Mutating a minibinder against a Pseudomonas ProQ/FinO family protein

The target was a ProQ/FinO family protein from Pseudomonas.

Target sequence: MSSITVARKTRWFNLMNTHLEVIQKLFPLAFPAKGEPVKPLKTKVSVDLVEALKESNPDITADHVQRVLGYWCSRRFYLKSFKEATHRIDLAGQPVEEVSEADRENAQKRRDAIDLQRATTEPPFTPPLS

Starting binder sequence: PPFFFNLEDLSDDALDDLYFLANDALENGVDLTELAEAAEEAPDPDLSPEDRFMERLFRARQRRVAAGRLPPFDEF

A model of the two together, with the target as the first chain:
Amino acid sequence: MSSITVARKTRWFNLMNTHLEVIQKLFPLAFPAKGEPVKPLKTKVSVDLVEALKESNPDITADHVQRVLGYWCSRRFYLKSFKEATHRIDLAGQPVEEVSEADRENAQKRRDAIDLQRATTEPPFTPPLS
Amino acid sequence: PPFFFNLEDLSDDALDDLYFLANDALENGVDLTELAEAAEEAPDPDLSPEDRFMERLFRARQRRVAAGRLPPFDEF
Repeated sequence: MSSITVARKTRWFNLMNTHLEVIQKLFPLAFPAKGEPVKPLKTKVSVDLVEALKESNPDITADHVQRVLGYWCSRRFYLKSFKEATHRIDLAGQPVEEVSEADRENAQKRRDAIDLQRATTEPPFTPPLS
Repeated sequence: PPFFFNLEDLSDDALDDLYFLANDALENGVDLTELAEAAEEAPDPDLSPEDRFMERLFRARQRRVAAGRLPPFDEF
């Protein structure tokens, strides 16, 4: 199996990426560019993000924020950030909440599931219920 | 005939796992068309099967968050 060298692009990612780019420009420490250090985000960061955007970018709705967070928080690089981080950060990059052991365990479980699925080289699948 | 399933029949853990795994697979160029078509009930001709699947999967997860069954992405 040859390695995947270019990420497959769909409209799902393209629609979300427009808003992610705006959010990264506004909050580069919370949503850093590729290659920059990534840290776990504080709980309820979605609320902070919606509030921060309502004046400057009202077209970015709470639903759009959830889509961006759904992408970001499901990334393996984000889940990996729980290994070494002691704290979750706010939108300004400041440590504000401790990473709990439960958080680390959840992130590890999700990383393990991703790694196992990648090893099969097949799409994820859930068989039908009999 | 193609393999069919309904996202609403998945346990909360299975749906959540599928969301994380599908996102990773799509980002890494894995073709999800067959999975998407197996899960499809009402096609939207304006979107690819993969885009429709990810939208339905995202919405299914968000309904479970609203029901208190899964945590929001910023609280897991």

All structures and changes in binding described here were predicted, not measured.

The first variant combined L21V and L26A, both in binder helix 1, and the prediction for binding was flat. Valine kept leucine's contacts with target A113, Q117 and P124 but lost I114, while alanine still reached target F13. Both smaller side chains appeared tolerable, and the starting design remained the baseline.

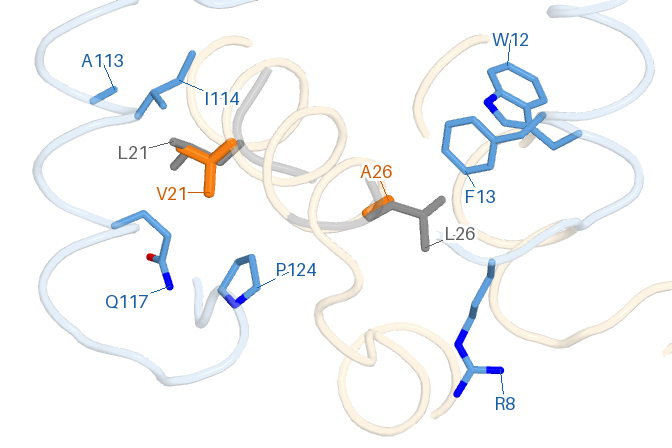
L21V and L26A near target F13, A113, I114, Q117 and P124, with old side chains in gray, new ones in orange and target residues in blue. Each close-up shows one of several predicted models, with close polar atoms joined by dashes; the discussion ignores those that don't recur across predictions.

With E27D and L35F, predicted affinity stayed about level with the baseline. In helix 1, the glutamate had rested against target Y71 and R75, and the shorter aspartate formed a hydrogen bond and a salt bridge with them, respectively. In helix 2, phenylalanine kept target F125 and traded P124 for P123. Other contacts with those prolines were lost, possibly offsetting the polar gains.

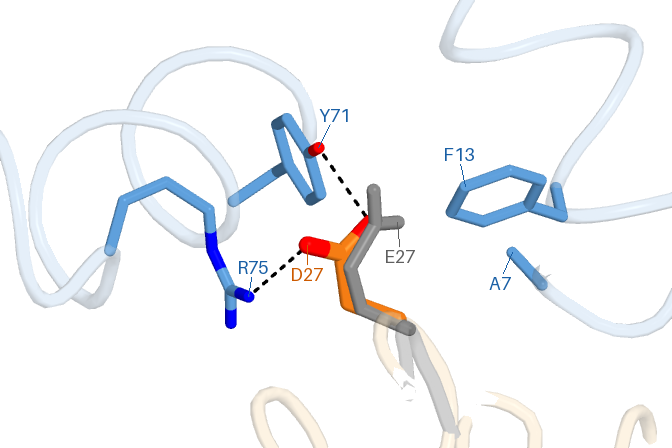
E27D with target F13, Y71 and R75.

Relative to the baseline, L35A and E37A made the modelled interaction neither appreciably stronger nor weaker. Alanine at 35 lost target P124 and only grazed F125, while position 37, also in helix 2, had no lasting contact in either form. A large side chain at 35 seemed dispensable.

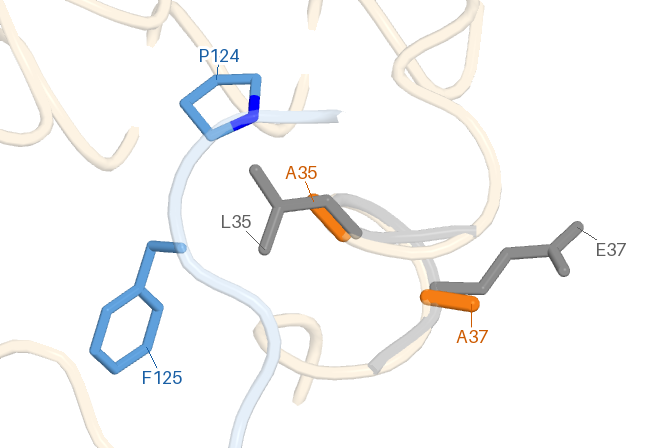
L35A and E37A with target P124 and F125.

When the binder carried L26A and A39E, its computed affinity held roughly steady. This time A26 lost target F13, and loop position 39 stayed clear of the target, suggesting that the leucine's contact contributed little.

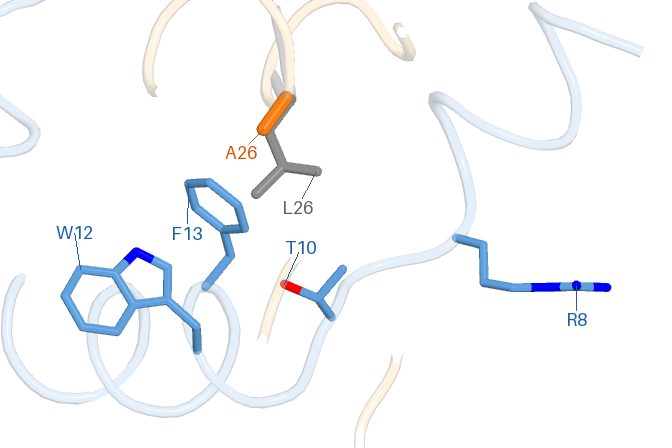
L26A with target W12 and F13.

Once A25R and D46Y were made, the predicted interaction weakened. Arginine in helix 1 kept the contact with target P124 and added a hydrogen bond to the Q117 backbone, but binder V30 and L32 lost target P123. Loop position 46 only brushed target R11 in either form. The bulky arginine may have disturbed nearby packing, though either mutation could have been responsible.

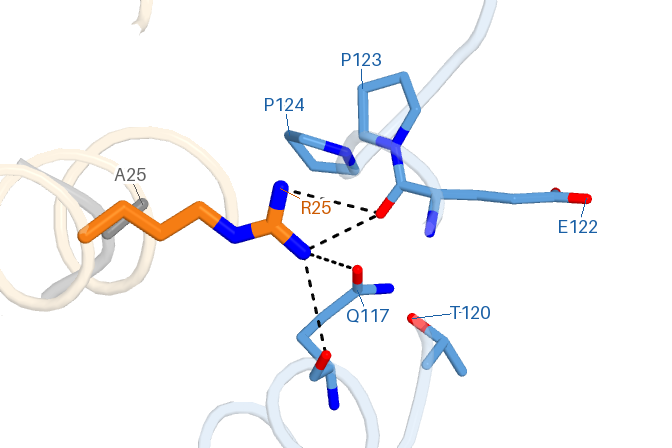
A25R with target Q117, P123 and P124.

Given P1Q and D24V, the model expected diminished binding. The binder's first residue stayed away from the target. In helix 1, valine still met target I114 but could not replace aspartate's salt bridge with R118, and binder N23 lost its backbone hydrogen bond to target R75. The missing charge was a plausible cause.

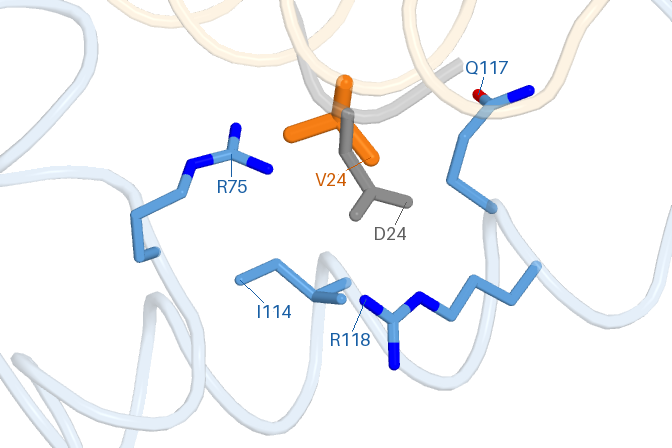
D24V with target R75, I114 and R118.

For L26E and L35I, the prediction was that binding went up. Glutamate left target F13 and only skimmed A7, while binder M54 picked up F13. Isoleucine kept target P124 but lost F125. A polar residue may have suited the peripheral position 26, but the contacts gave no clear explanation or way to divide the credit. Both mutations entered the baseline.

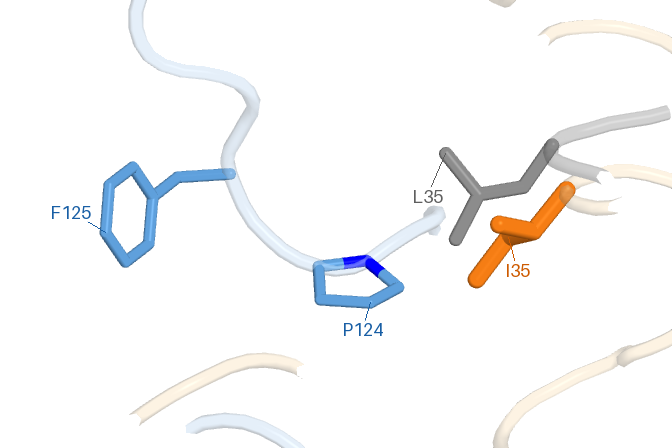
L35I with target P124 and F125.

With D16E and L47M, predicted affinity fell below the new baseline. The binder shifted, and the longer acid in helix 1 paired with target R118 instead of R110. Binder F20 and L21 lost target R110 and I114, respectively, while loop position 47 remained marginal. Keeping a charge evidently did not guarantee keeping its partner.

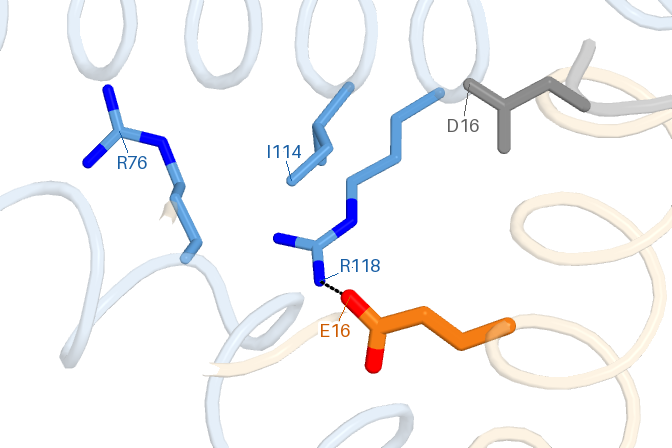
D16E with target R76, I114 and R118, the old binder overlaid on the new pose.

Compared with the baseline, D46G and E75S made the modelled interaction weaker. Position 46 had no persistent contact before or after. In the binder's C-terminal tail, glutamate had lain against target K44, whereas serine only grazed T43 and R88. Losing an acid beside a lysine, or loosening a loop with glycine, could have explained the decline.

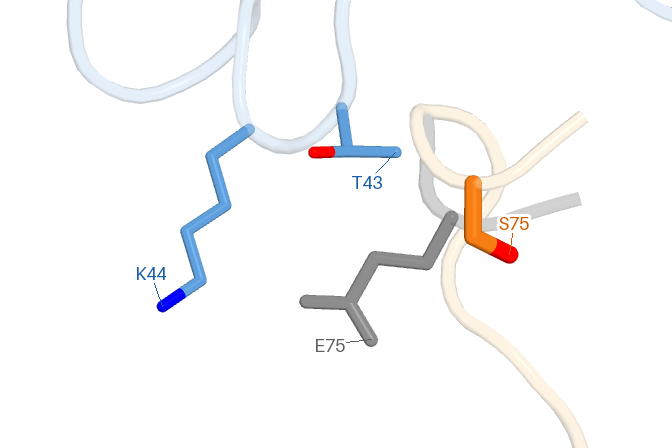
E75S with target T43 and K44.

When the binder carried F20I and F73Y, its expected affinity fell. Isoleucine in helix 1 retained target S74 and R110 and added I114, while tyrosine in the tail retained target L69 and G70 and added Q66. The longer contact list did not account for the loss, although ring shape at 20 or a nonpolar ring at 73 may have mattered.

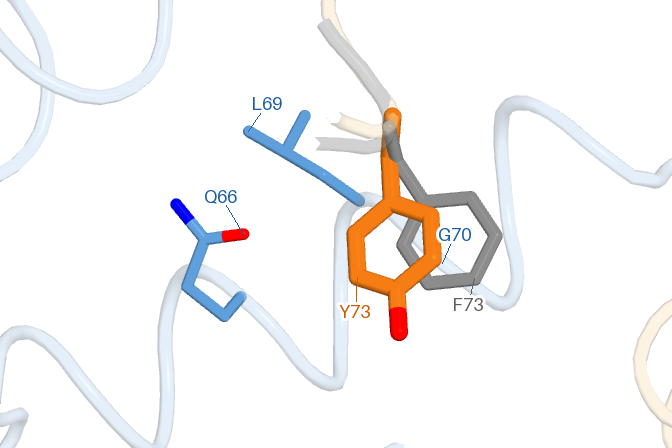
F73Y with target Q66, L69 and G70.

Once E55S and F58I were made, the predicted interaction was severely undermined. In helix 3, E55 had touched target W12 and formed a salt bridge with R67, while F58 had nestled against W12, D63, Q66 and R67. Serine kept none of this, and isoleucine scarcely reached R67. The binder moved, and its D51 lost hydrogen bonds to target T10 and W12. The acid and aromatic ring probably formed an anchor together.

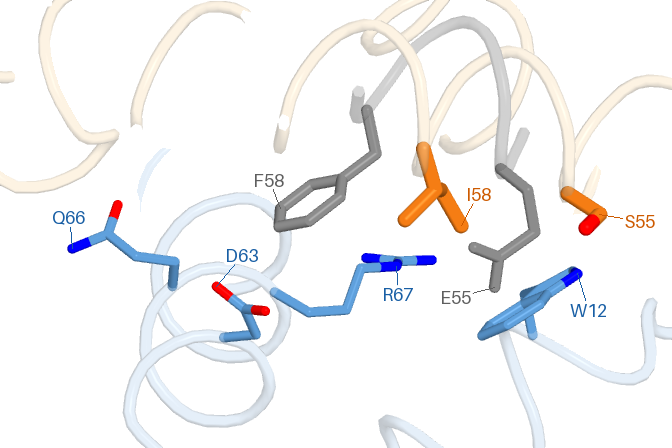
E55S and F58I with target W12, D63, Q66 and R67.

Given D17W and S48L, the model expected essentially unaltered binding. Tryptophan in helix 1 gave up a salt bridge with target R110 and only brushed A113, while loop position 48 lost faint contacts with target R8 and T10. Binder D16 still paired with R110, perhaps making the second acid redundant. The baseline stood.

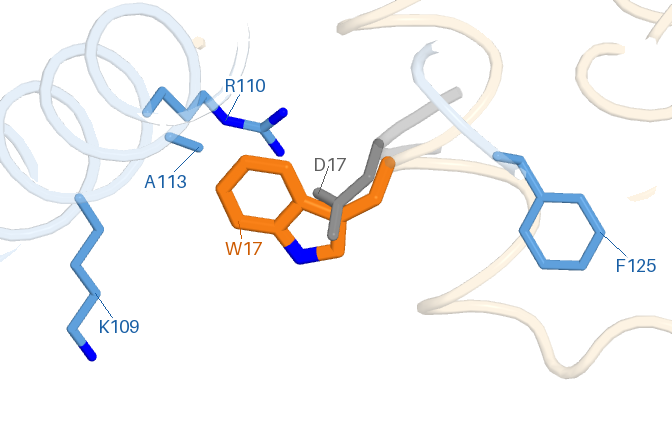
D17W with target K109, R110 and A113.

For Y19I and D74Q, the prediction was that binding went down. D74 in the tail had hydrogen-bonded to the backbone of target K44, V45 and S46, and to the S46 side chain. Neutral glutamine lost this network, which a short carboxylate probably suited better. The binder also shifted, taking position 19 in helix 1 from light contact with target W12, R67 and G70 over to Q117 and P124.

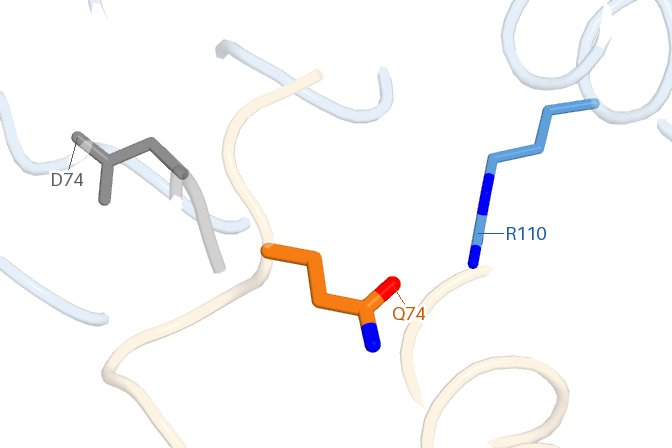
D74Q with target R110, the old binder overlaid on the new pose.

With E26A and F73L, predicted affinity dropped far below the baseline, and the model could not place the binder reliably. E26 had only skimmed target A7, whereas F73 had covered L69 and G70. Because alanine at 26 had been tolerated earlier, losing the ring was the likelier cause, though this was not tested alone.

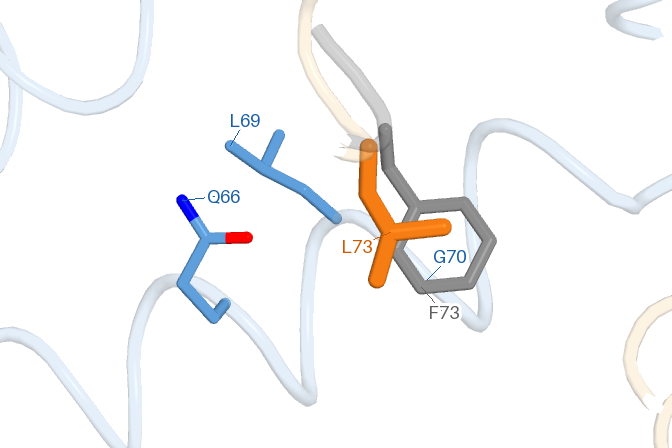
F73L with target Q66, L69 and G70.

Relative to the baseline, D16W and E27W made the modelled interaction much weaker, and no trustworthy arrangement emerged. Binder D16 had formed a salt bridge with target R110, and E27 a backbone hydrogen bond with target R118. Two bulky rings in place of acids presumably fitted this arginine-rich face poorly.

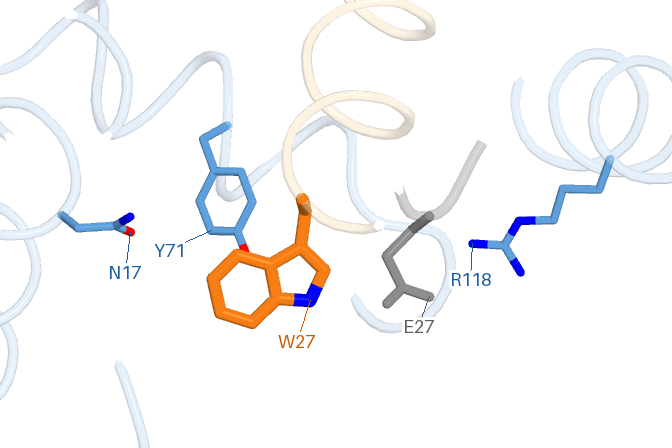
E27W with target N17, Y71 and R118, the variant overlaid on the earlier design's pose.

When the binder carried L10D and V30Y, both in loops, its computed affinity fell sharply. Position 10 had no stable contact in either form, and tyrosine lost valine's contacts with target Q117 and P124. The binder moved, its D16 switching from target R110 to R118. Either mutation might have disturbed the binder's own packing.

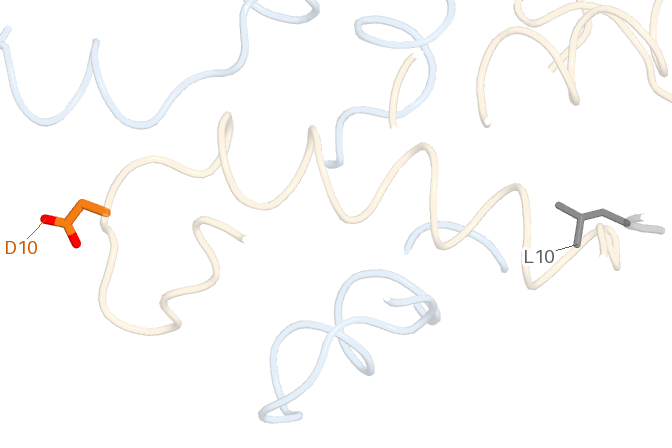
L10D, with the old binder overlaid on the new pose and no target residue near enough to draw.

Once L21K and E27Y were made, the predicted interaction weakened. Lysine kept target Q117 but exchanged I114 for F125. Tyrosine lay against target F13, Y71 and R75, replacing a backbone hydrogen bond to R118. Adding a positive charge and removing a negative one may have been unfavorable near so many target arginines.

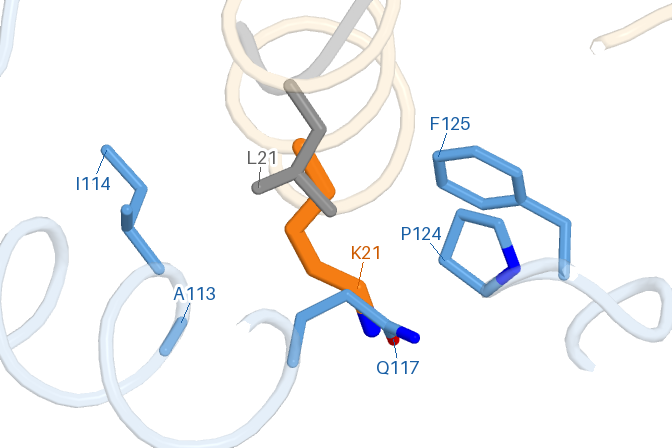
L21K with target I114, Q117 and F125.

Given E34A and P45E, the model expected greatly diminished binding. Position 34 in helix 2 lost only a faint contact with target P123, and loop position 45 had no lasting contact either way. The contacts did not explain so large a loss, though the proline may have helped shape the loop before helix 3.

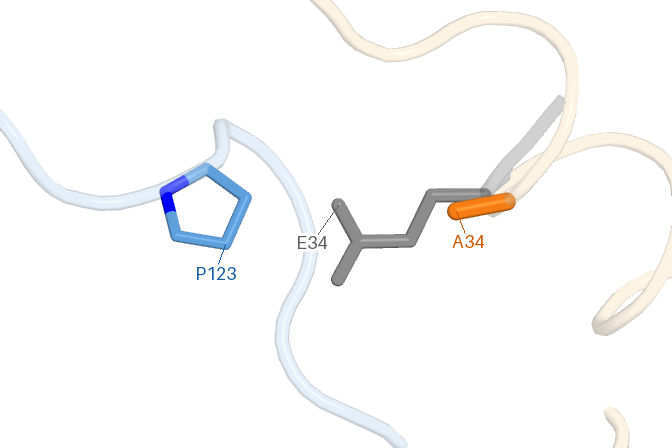
E34A with target P123.

For L21T and E41G, the prediction was that binding went up markedly. Threonine kept target Q117 and touched A113 instead of I114, while loop position 41 stayed off the interface. Binder D13 gained a salt bridge with target K109, Y19 a hydrogen bond to the target G70 backbone, and F20 a contact with target L79. A smaller residue may have let helix 1 settle, but the similarly sized valine had brought no gain, so threonine's hydroxyl or the glycine's flexibility may have mattered. Both mutations were kept.

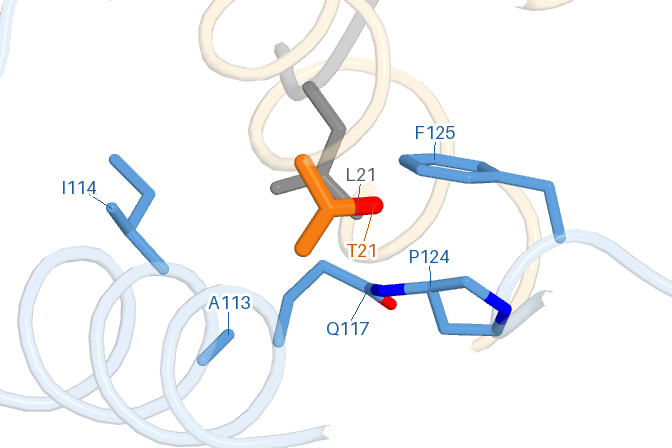
L21T with target A113, I114 and Q117.

The best design overall carried L21T, L26E, L35I and E41G, and was predicted to bind far better than the start, with a confidently modelled interface.

Final binder sequence: PPFFFNLEDLSDDALDDLYFTANDAEENGVDLTEIAEAAEGAPDPDLSPEDRFMERLFRARQRRVAAGRLPPFDEF

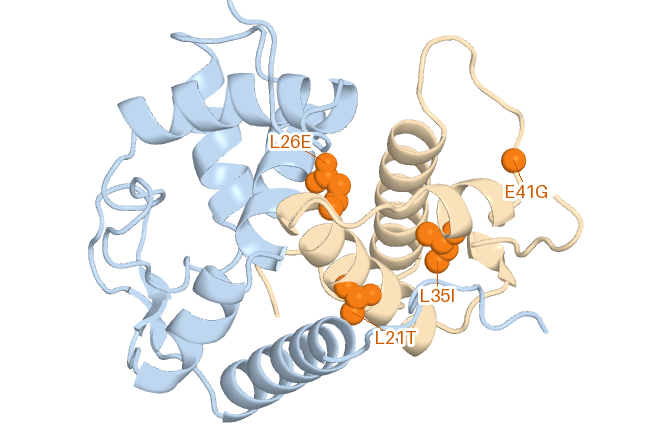
The final complex, with the target in pale blue, the binder in pale orange and side chains that differ from the start as orange spheres.

The predictions favored a binder that held this target through three regions, although paired mutations left individual contributions uncertain. In helix 1, they favored acids at 13, 16, 24 and 27 facing target K109, R110, R118 and R75, respectively, with aromatic Y19 and F20 against target G70, S74 and L79, and a small threonine at 21. In helix 3, they favored E55 and F58 around target W12 and R67, supported by hydrogen bonds from binder D51. In the tail, they favored phenylalanine at 73 over target L69 and G70, aspartate at 74 against the backbone of target K44 to S46, and glutamate at 75. Position 35 accepted nonpolar side chains of several sizes.

The predictions argued against removing the acids at 16, 24, 55 or 74, replacing the phenylalanines at 20, 58 or 73, and putting positive charges at 21 or 25 or bulky rings at 27 or 30. They also counselled care with residues outside the interface, such as binder P45, and against judging a mutation only by the contacts it added.